The target is a YbbR-like protein, with this sequence: MLQGNLQKFADIRPKRIILRGSPGQTIKAQVEITPRIKYPFKIISAMATQRKYIKFSIADAKKSNSGSYVLTVENLKKEIGRYNDVIYLKTDSKLRPAIPIYVIGNILSIPSNREK

We start from the heavy and light variable domains of an antibody: VH: DVQLQESGPGLVKPSQSLSLTCTVTGYSDDDLYLSNWIRQFPGNELEWMGYIDVEGFISYNPSLKSRISITRDTSKNQFFLQLNPVTTEDTATYYCARLSILNEILDYWGQGTLVTVSA VL: DIKMTQSPSLMSASPGEKVTMTCSASSSVDSVYWYQQKPRSSPKPWIYLTNKLASGVPARFSGSGSGTSYSLTISSMEAEDAATYYCQQYSGGVLTFGAGTKLEIK

Predicted complex (target, then binder):
């Protein structure tokens, strides 16, 4: 749906945020957003549509000087369960004024098989 | 020009289901808004009921969560409200509206449809 | 569950008067949104992101506030400004409206 057109404007790695772990653990994930040289833009603000089970921050990826950004997202859900959210990165581009970053949370009981 | 129009029965009996349709005409970027239901009671109080996004993700007013369902049919540019069961306290004017992602405000509203719940 | 309290519920102003109405949130919110509604009409977007005017809104309107306390101000009342104004918050995936301030022309 959005992947083809979005690829034109930015390299987003990984393509979505997956927050997986157990209650009580610190669960964070990052995605790097790099504007394509052909379509430069700056990220000016962001909003999550649910704004319930996540917090996030955006920082310049200073080490590359590529105009890249790092979005860091942390889980806030304290109970077992799954959730979805979308973080819209608002840009100064008239061509792509908002970029969706999909978030999936999956909070599992202890022990996780991946932990062992 | 984006336009939203509510449709559905204007009279519903208590204990039954209220079902409304919002039809959207005019083009808009589906990536840039949320589809909302809002109602206005006879005292003019506004209550947000819920929204659905382009991916089908839903948020409901916690006060309605056990009774509400919002769905959509993207092929017809429609989204739907179901409220079940209803009481006379659900008598209100029902609006569909879209929330602009960029401005975070409900920027286009339908004209509203009055639904009366009475025996 | 953030409650939005608007004050006053009803007010009057003469042409040319400065009008200020308030909107209080029960806990801190990032921004507030305002709507104007006239009789027999749907609400219209009026002020978004606390202090930005929606399209077509006269420059005599302004919004301000932060945290739990927000306001809408009309620098000089005009007859066409008589309406009900609703504030609204959006956080936790939930939208909540205030009860409205009805503004009448004297």
């Amino acid at each position: 749906m959005l992947q083809g057109n979005l690829q034109k404007f930015a390299d987003i790695r990984p393509k979505r945020i997956i927050l997986r772990g157990s209650p009580g653990q610190t669960i964070k994930a990052q995605v790097e957003i790099t504007p394509r040289i052909k379509y430069p833009f700056k990220i000016i603000s962001a909003m999550a549509t649910q704004r319930k089970y996540i917090k996030f921050s955006i920082a310049d990826a200073k080490k590359s000087n590529s105009g890249s950004y790092v979005l860091t997202v942390e889980n806030l859900k304290k109970e077992i369960g799954r959730y979805n959210d979308v973080i819209y990165l608002k840009t100064d581009s008239k061509l792509r004024p908002a970029i969706p970053i999909y978030v999936i949370g999956n909070i599992l009981s202890i022990p996780s098989n991946r932990e062992k | 020009d984006v336009q939203l129009q509510e449709s559905g029965p204007g009279l519903v009996k208590p204990s039954q289901s209220l079902s409304l349709t919002c039809t959207v005409t005019g083009y808009s970027d589906d990536d840039l808004y949320l589809s909302n239901w809002i109602r206005q009671f006879p005292g003019n109080e506004l209550e947000w009921m819920g929204y659905i996004d382009v991916e089908g993700f839903i948020s409901y007013n916690p006060s309605l969560k056990s009774r509400i369902s919002i769905t959509r049919d993207t092929s017809k540019n429609q989204f739907f409200l179901q409220l079940n069961p209803v009481t006379t306290e659900d008598t209100a004017t029902y609006y569909c509206a879209r929330l602009s992602i960029l401005n975070e405000i409900l920027d286009y509203w339908g004209q509203g449809t009055l639904v009366t719940v009475s025996a | 569950d953030i409650k939005m309290t608007q004050s006053p519920s009803l007010m009057s102003a003469s042409p040319g008067e400065k009008v200020t109405m308030t909107c209080s949130a029960s806990s801190s919110v990032d921004s507030v949104y305002w709507y104007q509604q006239k009789p027999r009409s749907s609400p219209k977007p009026w002020i978004y992101l606390t202090n930005k005017l929606a399209s077509g809104v006269p420059a005599r309107f302004s919004g301000s506030g932060s945290g739990t306390s927000y306001s809408l101000t009309i620098s000089s009342m005009e007859a066409e400004d008589a309406a009900t104004y609703y504030c609204q918050q959006y956080s936790g995936g939930v939208l909540t409206f205030g009860a409205g301030t009805k503004l009448e022309i004297k």

Every structure here is computed, and each edit's effect is inferred from a model's assessment of the interface, not measured.

Our first mutant, with each chain numbered sequentially, changes heavy tyrosine 51 to valine, heavy aspartate 53 to proline and light serine 91 to arginine. Only the tyrosine is firmly engaged, hydrogen-bonding to the target's Gln50 and Thr49 backbone. Given these edits, the model expects diminished binding, so the starting design remains the parent we build on. Valine makes neither bond, and a new one from heavy Ser59 to target Gln50 apparently cannot compensate.

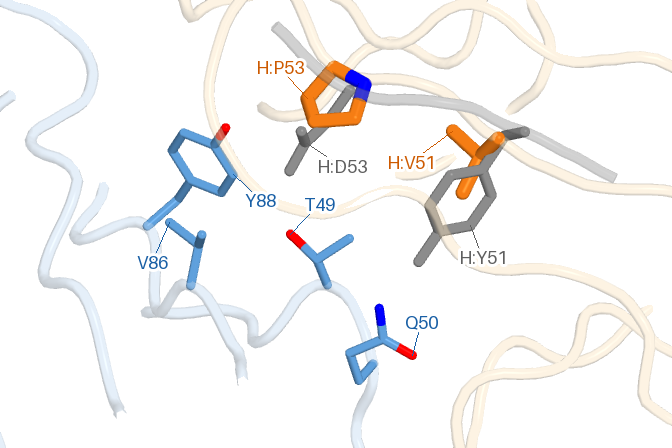
Heavy tyrosine 51 to valine and aspartate 53 to proline, with old side chains gray, new ones orange, and target Thr49, Gln50, Val86 and Tyr88 blue. Throughout, dashed lines are the polar contacts of just the one model drawn; some don't hold up in repeat predictions, and the text doesn't count them.

Next come heavy aspartate 30 to asparagine, glutamate 55 to leucine and phenylalanine 57 to histidine. The aspartate has no steady partner, the glutamate hydrogen-bonds to target Tyr102, and the phenylalanine covers target Asn84, Val86 and Tyr102. Once these edits are in, the antibody is predicted to bind more tightly, and this becomes the parent. Histidine makes only glancing contact, while leucine rests against Tyr102, whose ring may prefer a hydrophobic neighbor.

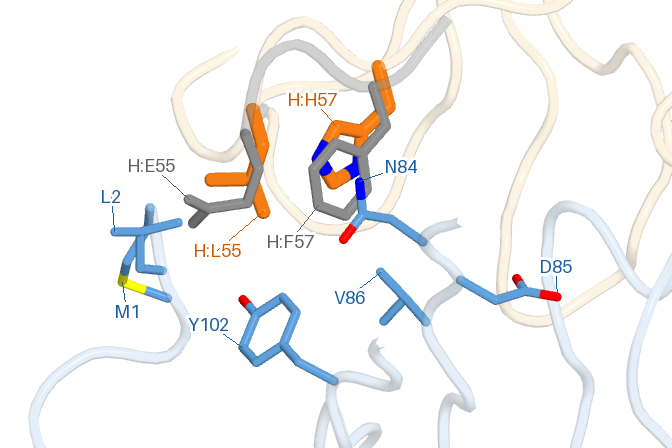
Heavy phenylalanine 57 to histidine and glutamate 55 to leucine, with target Asn84, Val86 and Tyr102.

Now take heavy aspartate 31 to arginine, serine 59 to histidine and leucine 102 to glutamine. On the target, the aspartate meets Met1 and Leu2, the serine brushes Gln50, and the leucine touches Pro97 and bonds through its backbone to Lys90. These edits make for a worse predicted binder. Histidine gains a bond to Gln50, but arginine finds no partner and glutamine loses Pro97, losses that probably outweigh the gain.

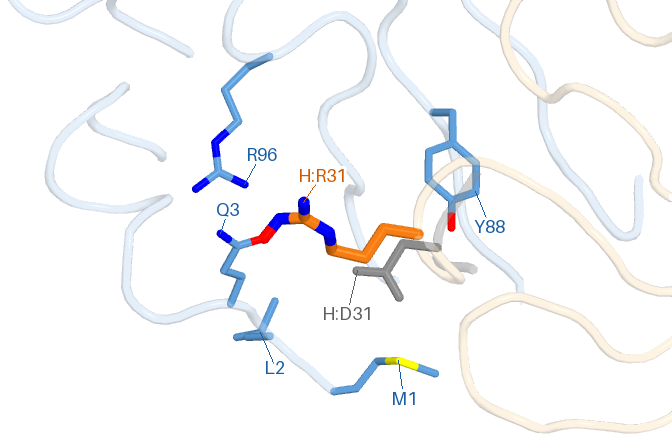
Heavy aspartate 31 to arginine, with target Met1, Leu2 and Arg96.

Consider heavy aspartate 29 to asparagine, heavy leucine 102 to phenylalanine and light glycine 93 to threonine. The aspartate is unengaged, the leucine meets target Lys90 and Pro97, and the glycine pairs backbones with target Gln50. Here the model expects greatly diminished binding. It cannot place the antibody reliably, so crowding by the larger side chains is only a guess.

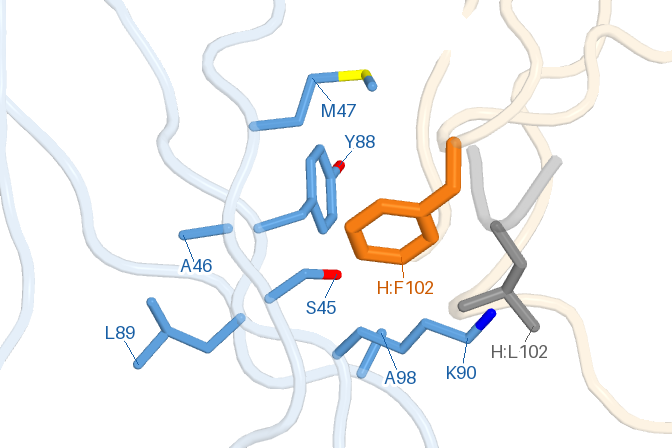
Heavy leucine 102 to phenylalanine, with target Met47, Tyr88 and Lys90.

Another mutant changes heavy aspartate 31 to proline, isoleucine 58 to valine and glutamate 104 to isoleucine. On the target, the aspartate touches Met1 and Leu2, the isoleucine grazes Gln50, and the glutamate forms salt bridges with Arg51 and Lys90. With these edits, the antibody is predicted to bind far more loosely. No dependable arrangement emerges, though removing the partner of two positive charges is a plausible cause.

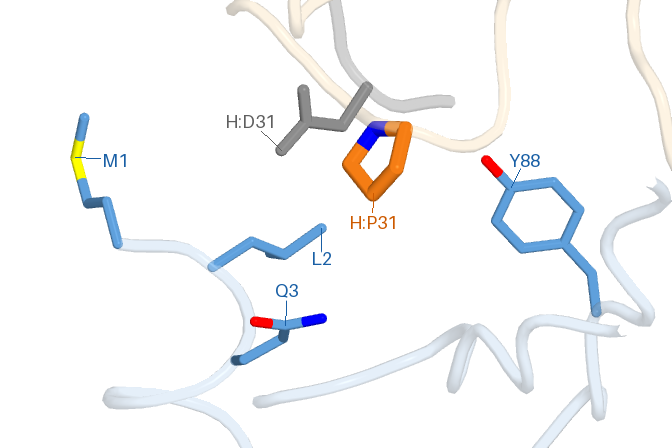
Heavy aspartate 31 to proline, with target Met1, Leu2 and Tyr88.

Now heavy leucine 102 to phenylalanine comes with light tyrosine 90 to histidine. The leucine sits at target Lys90 and Pro97, the tyrosine at target Met47 and Thr49. The pair makes for a far worse binder in the model. Phenylalanine touches more of the target, but heavy Glu104 loses its bridge to Lys90, and heavy Tyr51 its bond to Thr49. The ring may be making room at its neighbors' expense.

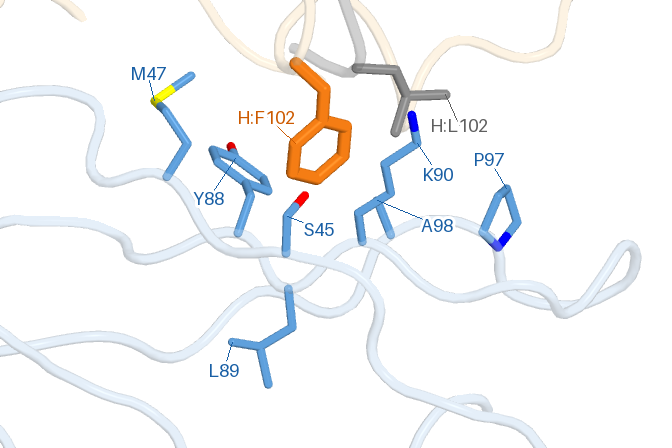
Heavy leucine 102 to phenylalanine, with target Met47, Lys90 and Pro97.

We turn to heavy aspartate 53 to threonine and histidine 57 to leucine. The aspartate has no lasting contact, and the histidine skims target Asn84 and Val86. Given this pair, the model expects improved binding, and both edits carry forward. Threonine stays unengaged, while leucine settles against target Thr49, Asn84, Asp85 and Val86. That closer fit along the strand is the likely benefit.

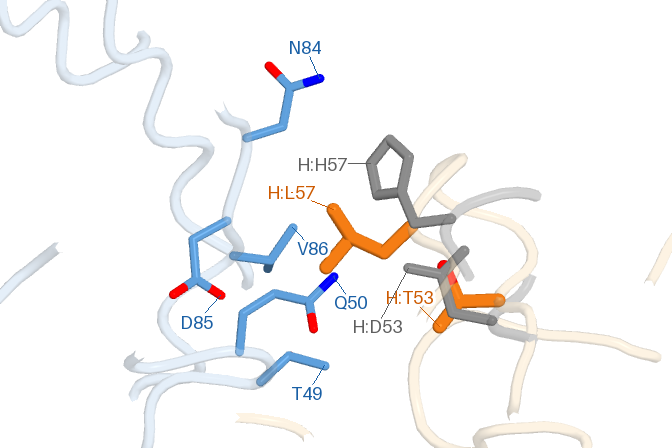
Heavy histidine 57 to leucine and aspartate 53 to threonine, with target Thr49, Asn84, Asp85 and Val86.

In the same loop, try heavy leucine 55 to glutamate, glycine 56 to tryptophan and leucine 57 to phenylalanine. The glycine is free, while the leucines cover a patch including target Val86, Tyr88 and Tyr102. So edited, the antibody is predicted to bind more loosely. Tryptophan adds no steady contact, and its neighbors reach only Val86 and Tyr102, suggesting that leucines fit this largely hydrophobic surface better.

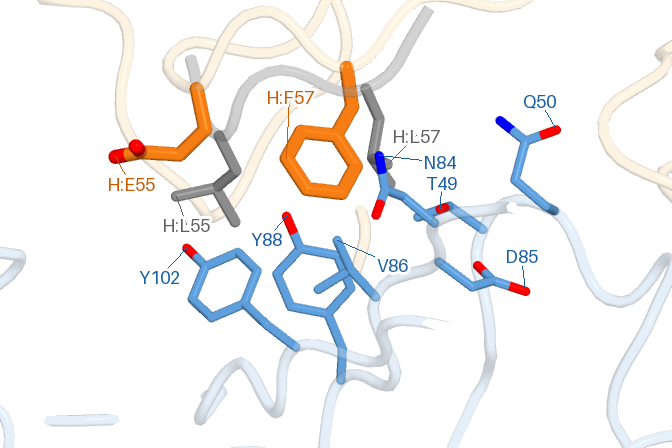
Heavy leucine 57 to phenylalanine and leucine 55 to glutamate, with target Val86, Tyr88 and Tyr102.

Next are heavy valine 54 to serine and light tyrosine 90 to tryptophan. The valine has no partner, while the tyrosine lies against target Met47 and bonds to the Thr49 backbone. These make for a better predicted binder, our new parent. Serine hydrogen-bonds to target Tyr88, and tryptophan keeps the tyrosine's contacts while spreading its larger ring onto Thr49. Either edit could contribute.

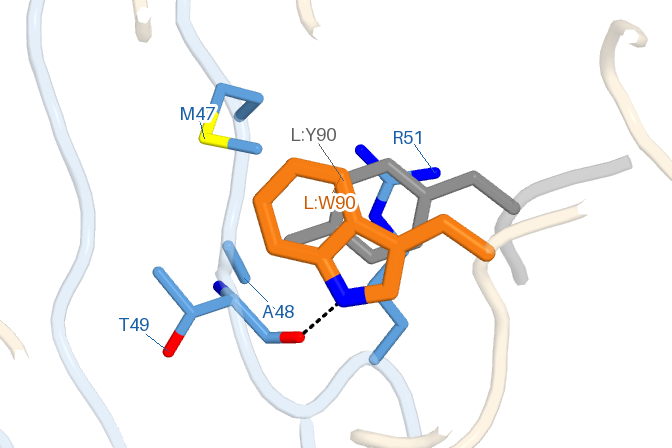
Light tyrosine 90 to tryptophan, with target Met47, Thr49 and Arg51.

Then we have heavy serine 54 to arginine and leucine 55 to phenylalanine. The serine holds target Tyr88, and the leucine covers target Val86, Pro100 and Tyr102. The model expects essentially unaltered binding, so the parent stays. The serine's bonds disappear, but phenylalanine covers the same hydrophobic patch, and a new bond from heavy Ile58 to target Gln50 may help compensate.

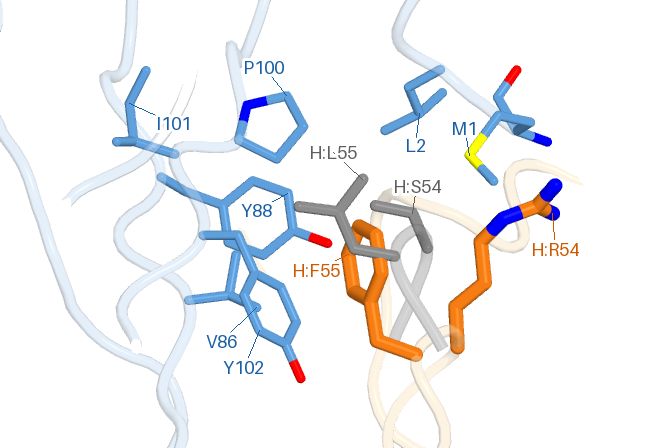
Heavy leucine 55 to phenylalanine and serine 54 to arginine, with target Val86, Tyr88, Pro100 and Tyr102.

Take heavy leucine 32 to alanine, light aspartate 30 to serine and light tryptophan 90 back to tyrosine. The leucine touches target Pro97 and Ala98, the aspartate nothing steadily, and the tryptophan target Met47 and Thr49. With these in place, the antibody is predicted to bind about as before, and we keep the parent. Alanine hardly reaches the target, but heavy Ile101 gains contacts, and tyrosine preserves the bond to Thr49. Either ring seems to serve.

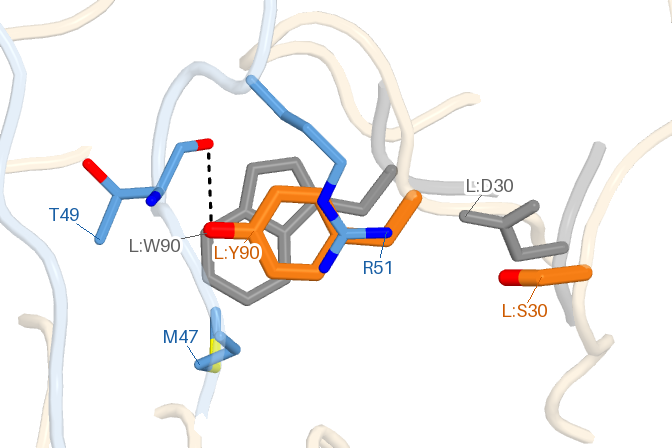
Light tryptophan 90 to tyrosine and aspartate 30 to serine, with target Met47, Thr49 and Arg51.

Now come heavy serine 54 to arginine, leucine 57 to isoleucine and isoleucine 101 to phenylalanine. In the parent, these touch target Tyr88, the strand around Asp85, and Tyr88 with Lys90, respectively. Together the edits make for a much worse predicted binder, with no trustworthy placement. Since the arginine was tolerated earlier, suspicion falls on the altered branching at heavy 57 or the bulk at heavy 101.

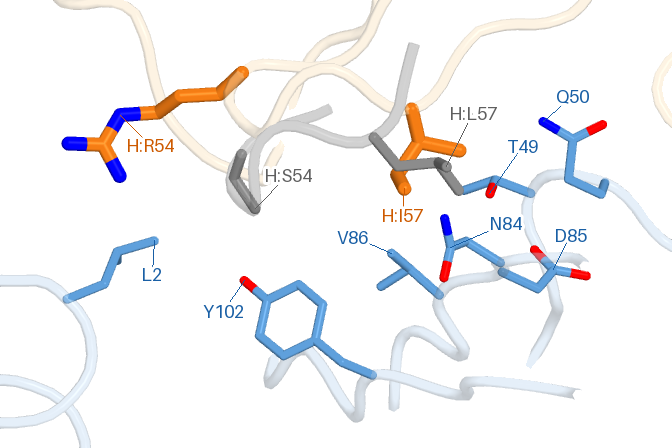
Heavy leucine 57 to isoleucine and serine 54 to arginine, with target Asn84, Asp85 and Val86.

Consider heavy leucine 32 to alanine, heavy asparagine 103 to glutamate and light glycine 92 to glutamate. The leucine meets target Pro97 and Ala98, the asparagine is unengaged, and the glycine pairs backbones with target Gln50. Given these edits, the model expects improved binding, and this becomes the parent. Alanine retains Pro97, while light Glu92 keeps the backbone bond and reaches target Lys52. Added negative charge plausibly suits this basic surface, although neither glutamate forms a salt bridge.

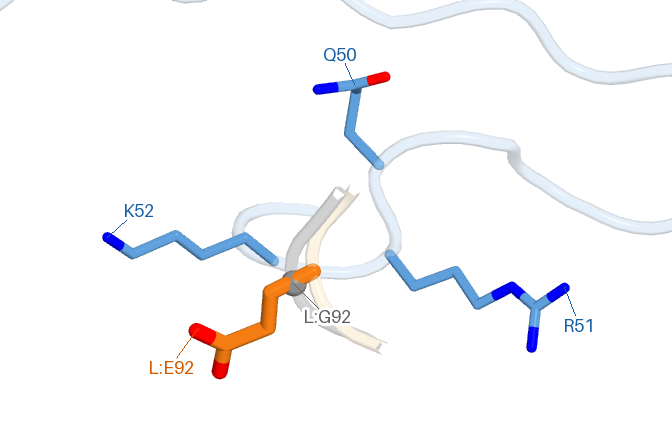
Light glycine 92 to glutamate, with target Gln50, Arg51 and Lys52.

The next mutant changes heavy leucine 57 to tryptophan and leucine 102 to serine. The first leucine lies along target Gln50 and Asn84 through Val86, the second against target Lys90 and Pro97. Once both are replaced, the antibody is predicted to bind more loosely. Tryptophan reaches target Tyr102 and Ile104, but the antibody shifts, heavy Tyr51 loses both hydrogen bonds, and serine keeps only a backbone bond. One side chain may be too large and the other too small.

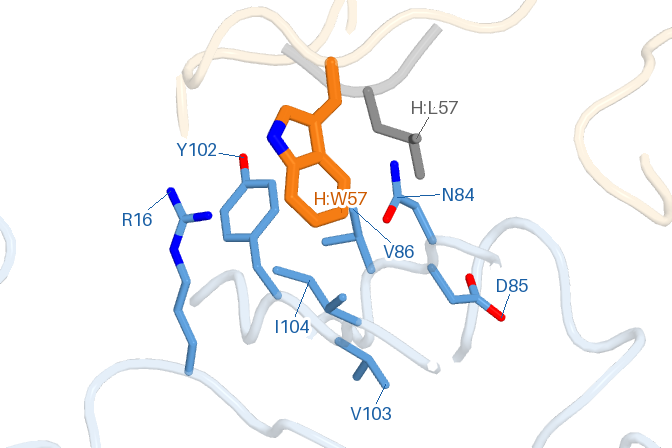
Heavy leucine 57 to tryptophan, with target Val86, Tyr102 and Ile104.

Try heavy isoleucine 101 to tryptophan with light tryptophan 90 to glutamine. The isoleucine nestles among target Tyr88, Lys90 and Ala98, and the light tryptophan against target Met47, Thr49 and Arg51. This makes for a far worse binder in the model. The placement is too uncertain to read contacts from, but crowding at one site and a missing ring at the other could each hurt.

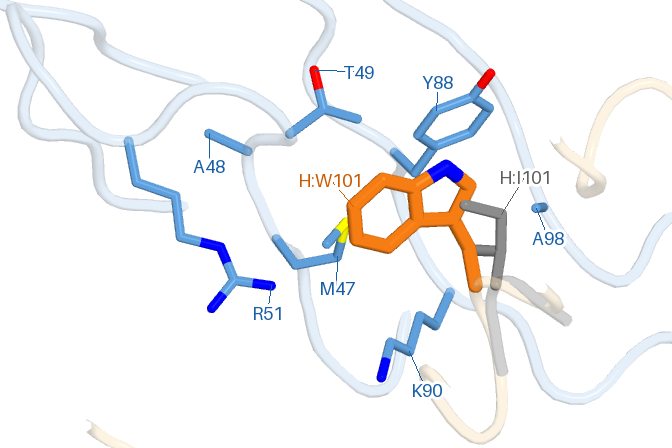
Heavy isoleucine 101 to tryptophan, overlaid on the parent's pose, with target Tyr88, Lys90 and Ala98.

Now take heavy glutamate 104 to tryptophan and light glycine 93 to glutamine. The glutamate bridges target Arg51 and Lys90, and the glycine bonds to the target's Gln50 backbone. Given this pair, the model expects sharply diminished binding. Both salt bridges vanish, and while glutamine bonds to target Thr49, light Trp90 loses its own bond there. Lost charge pairing and disturbed hydrogen bonds may share the blame.

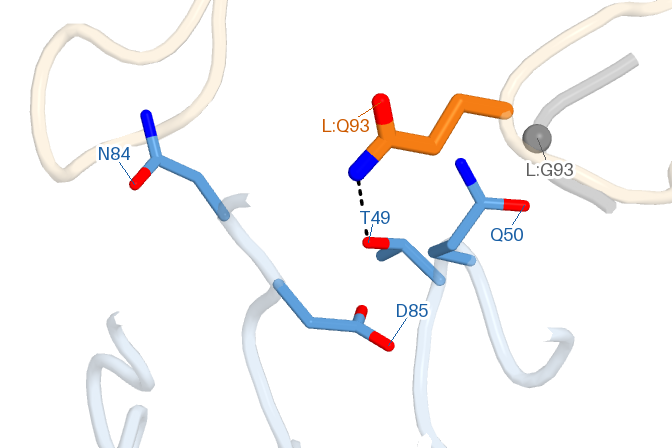
Light glycine 93 to glutamine, with target Thr49, Gln50, Asn84 and Asp85.

The best design overall, predicted to bind far better than the start, carries heavy Asn30, Ala32, Thr53, Ser54, Leu55, Leu57 and Glu103, with light Trp90 and Glu92: VH: DVQLQESGPGLVKPSQSLSLTCTVTGYSDNDAYLSNWIRQFPGNELEWMGYITSLGLISYNPSLKSRISITRDTSKNQFFLQLNPVTTEDTATYYCARLSILEEILDYWGQGTLVTVSA VL: DIKMTQSPSLMSASPGEKVTMTCSASSSVDSVYWYQQKPRSSPKPWIYLTNKLASGVPARFSGSGSGTSYSLTISSMEAEDAATYYCQQWSEGVLTFGAGTKLEIK

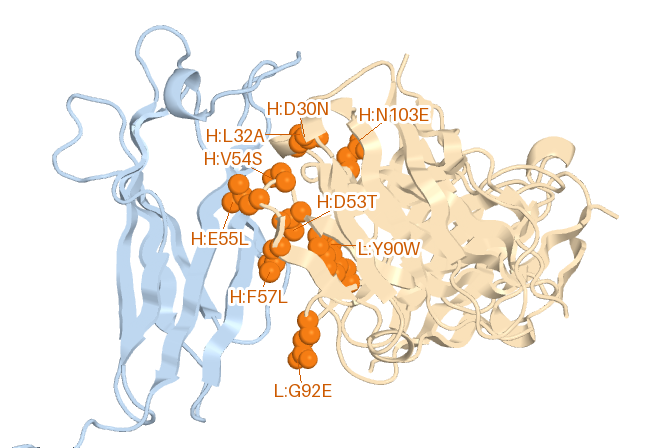
The final complex, with the target pale blue, the antibody pale orange, and side chains that differ from the start as orange spheres.

So what does this target want? The edits came in groups, so individual preferences remain inferences. The predictions favor hydrophobic cover around target Val86 and Tyr102, with leucine or phenylalanine at heavy 55 and leucine at heavy 57. They favor medium-sized aliphatic residues, heavy Ile101 and Leu102, around target Tyr88, Lys90 and Pro97, and tyrosine or tryptophan at light 90 against target Met47 and Thr49. They also favor acids facing the target's bases: heavy Glu104 at Arg51 and Lys90, heavy Asp31 at Arg96, and perhaps light Glu92 at Lys52.

By these predictions, keep heavy Tyr51 and light Gly93, which hydrogen-bond to the target's loop around Gln50. Avoid giving up the acids at heavy 31 and 104, or putting bulky rings at heavy 57, 101 or 102, where extra contact can come with broken bonds elsewhere.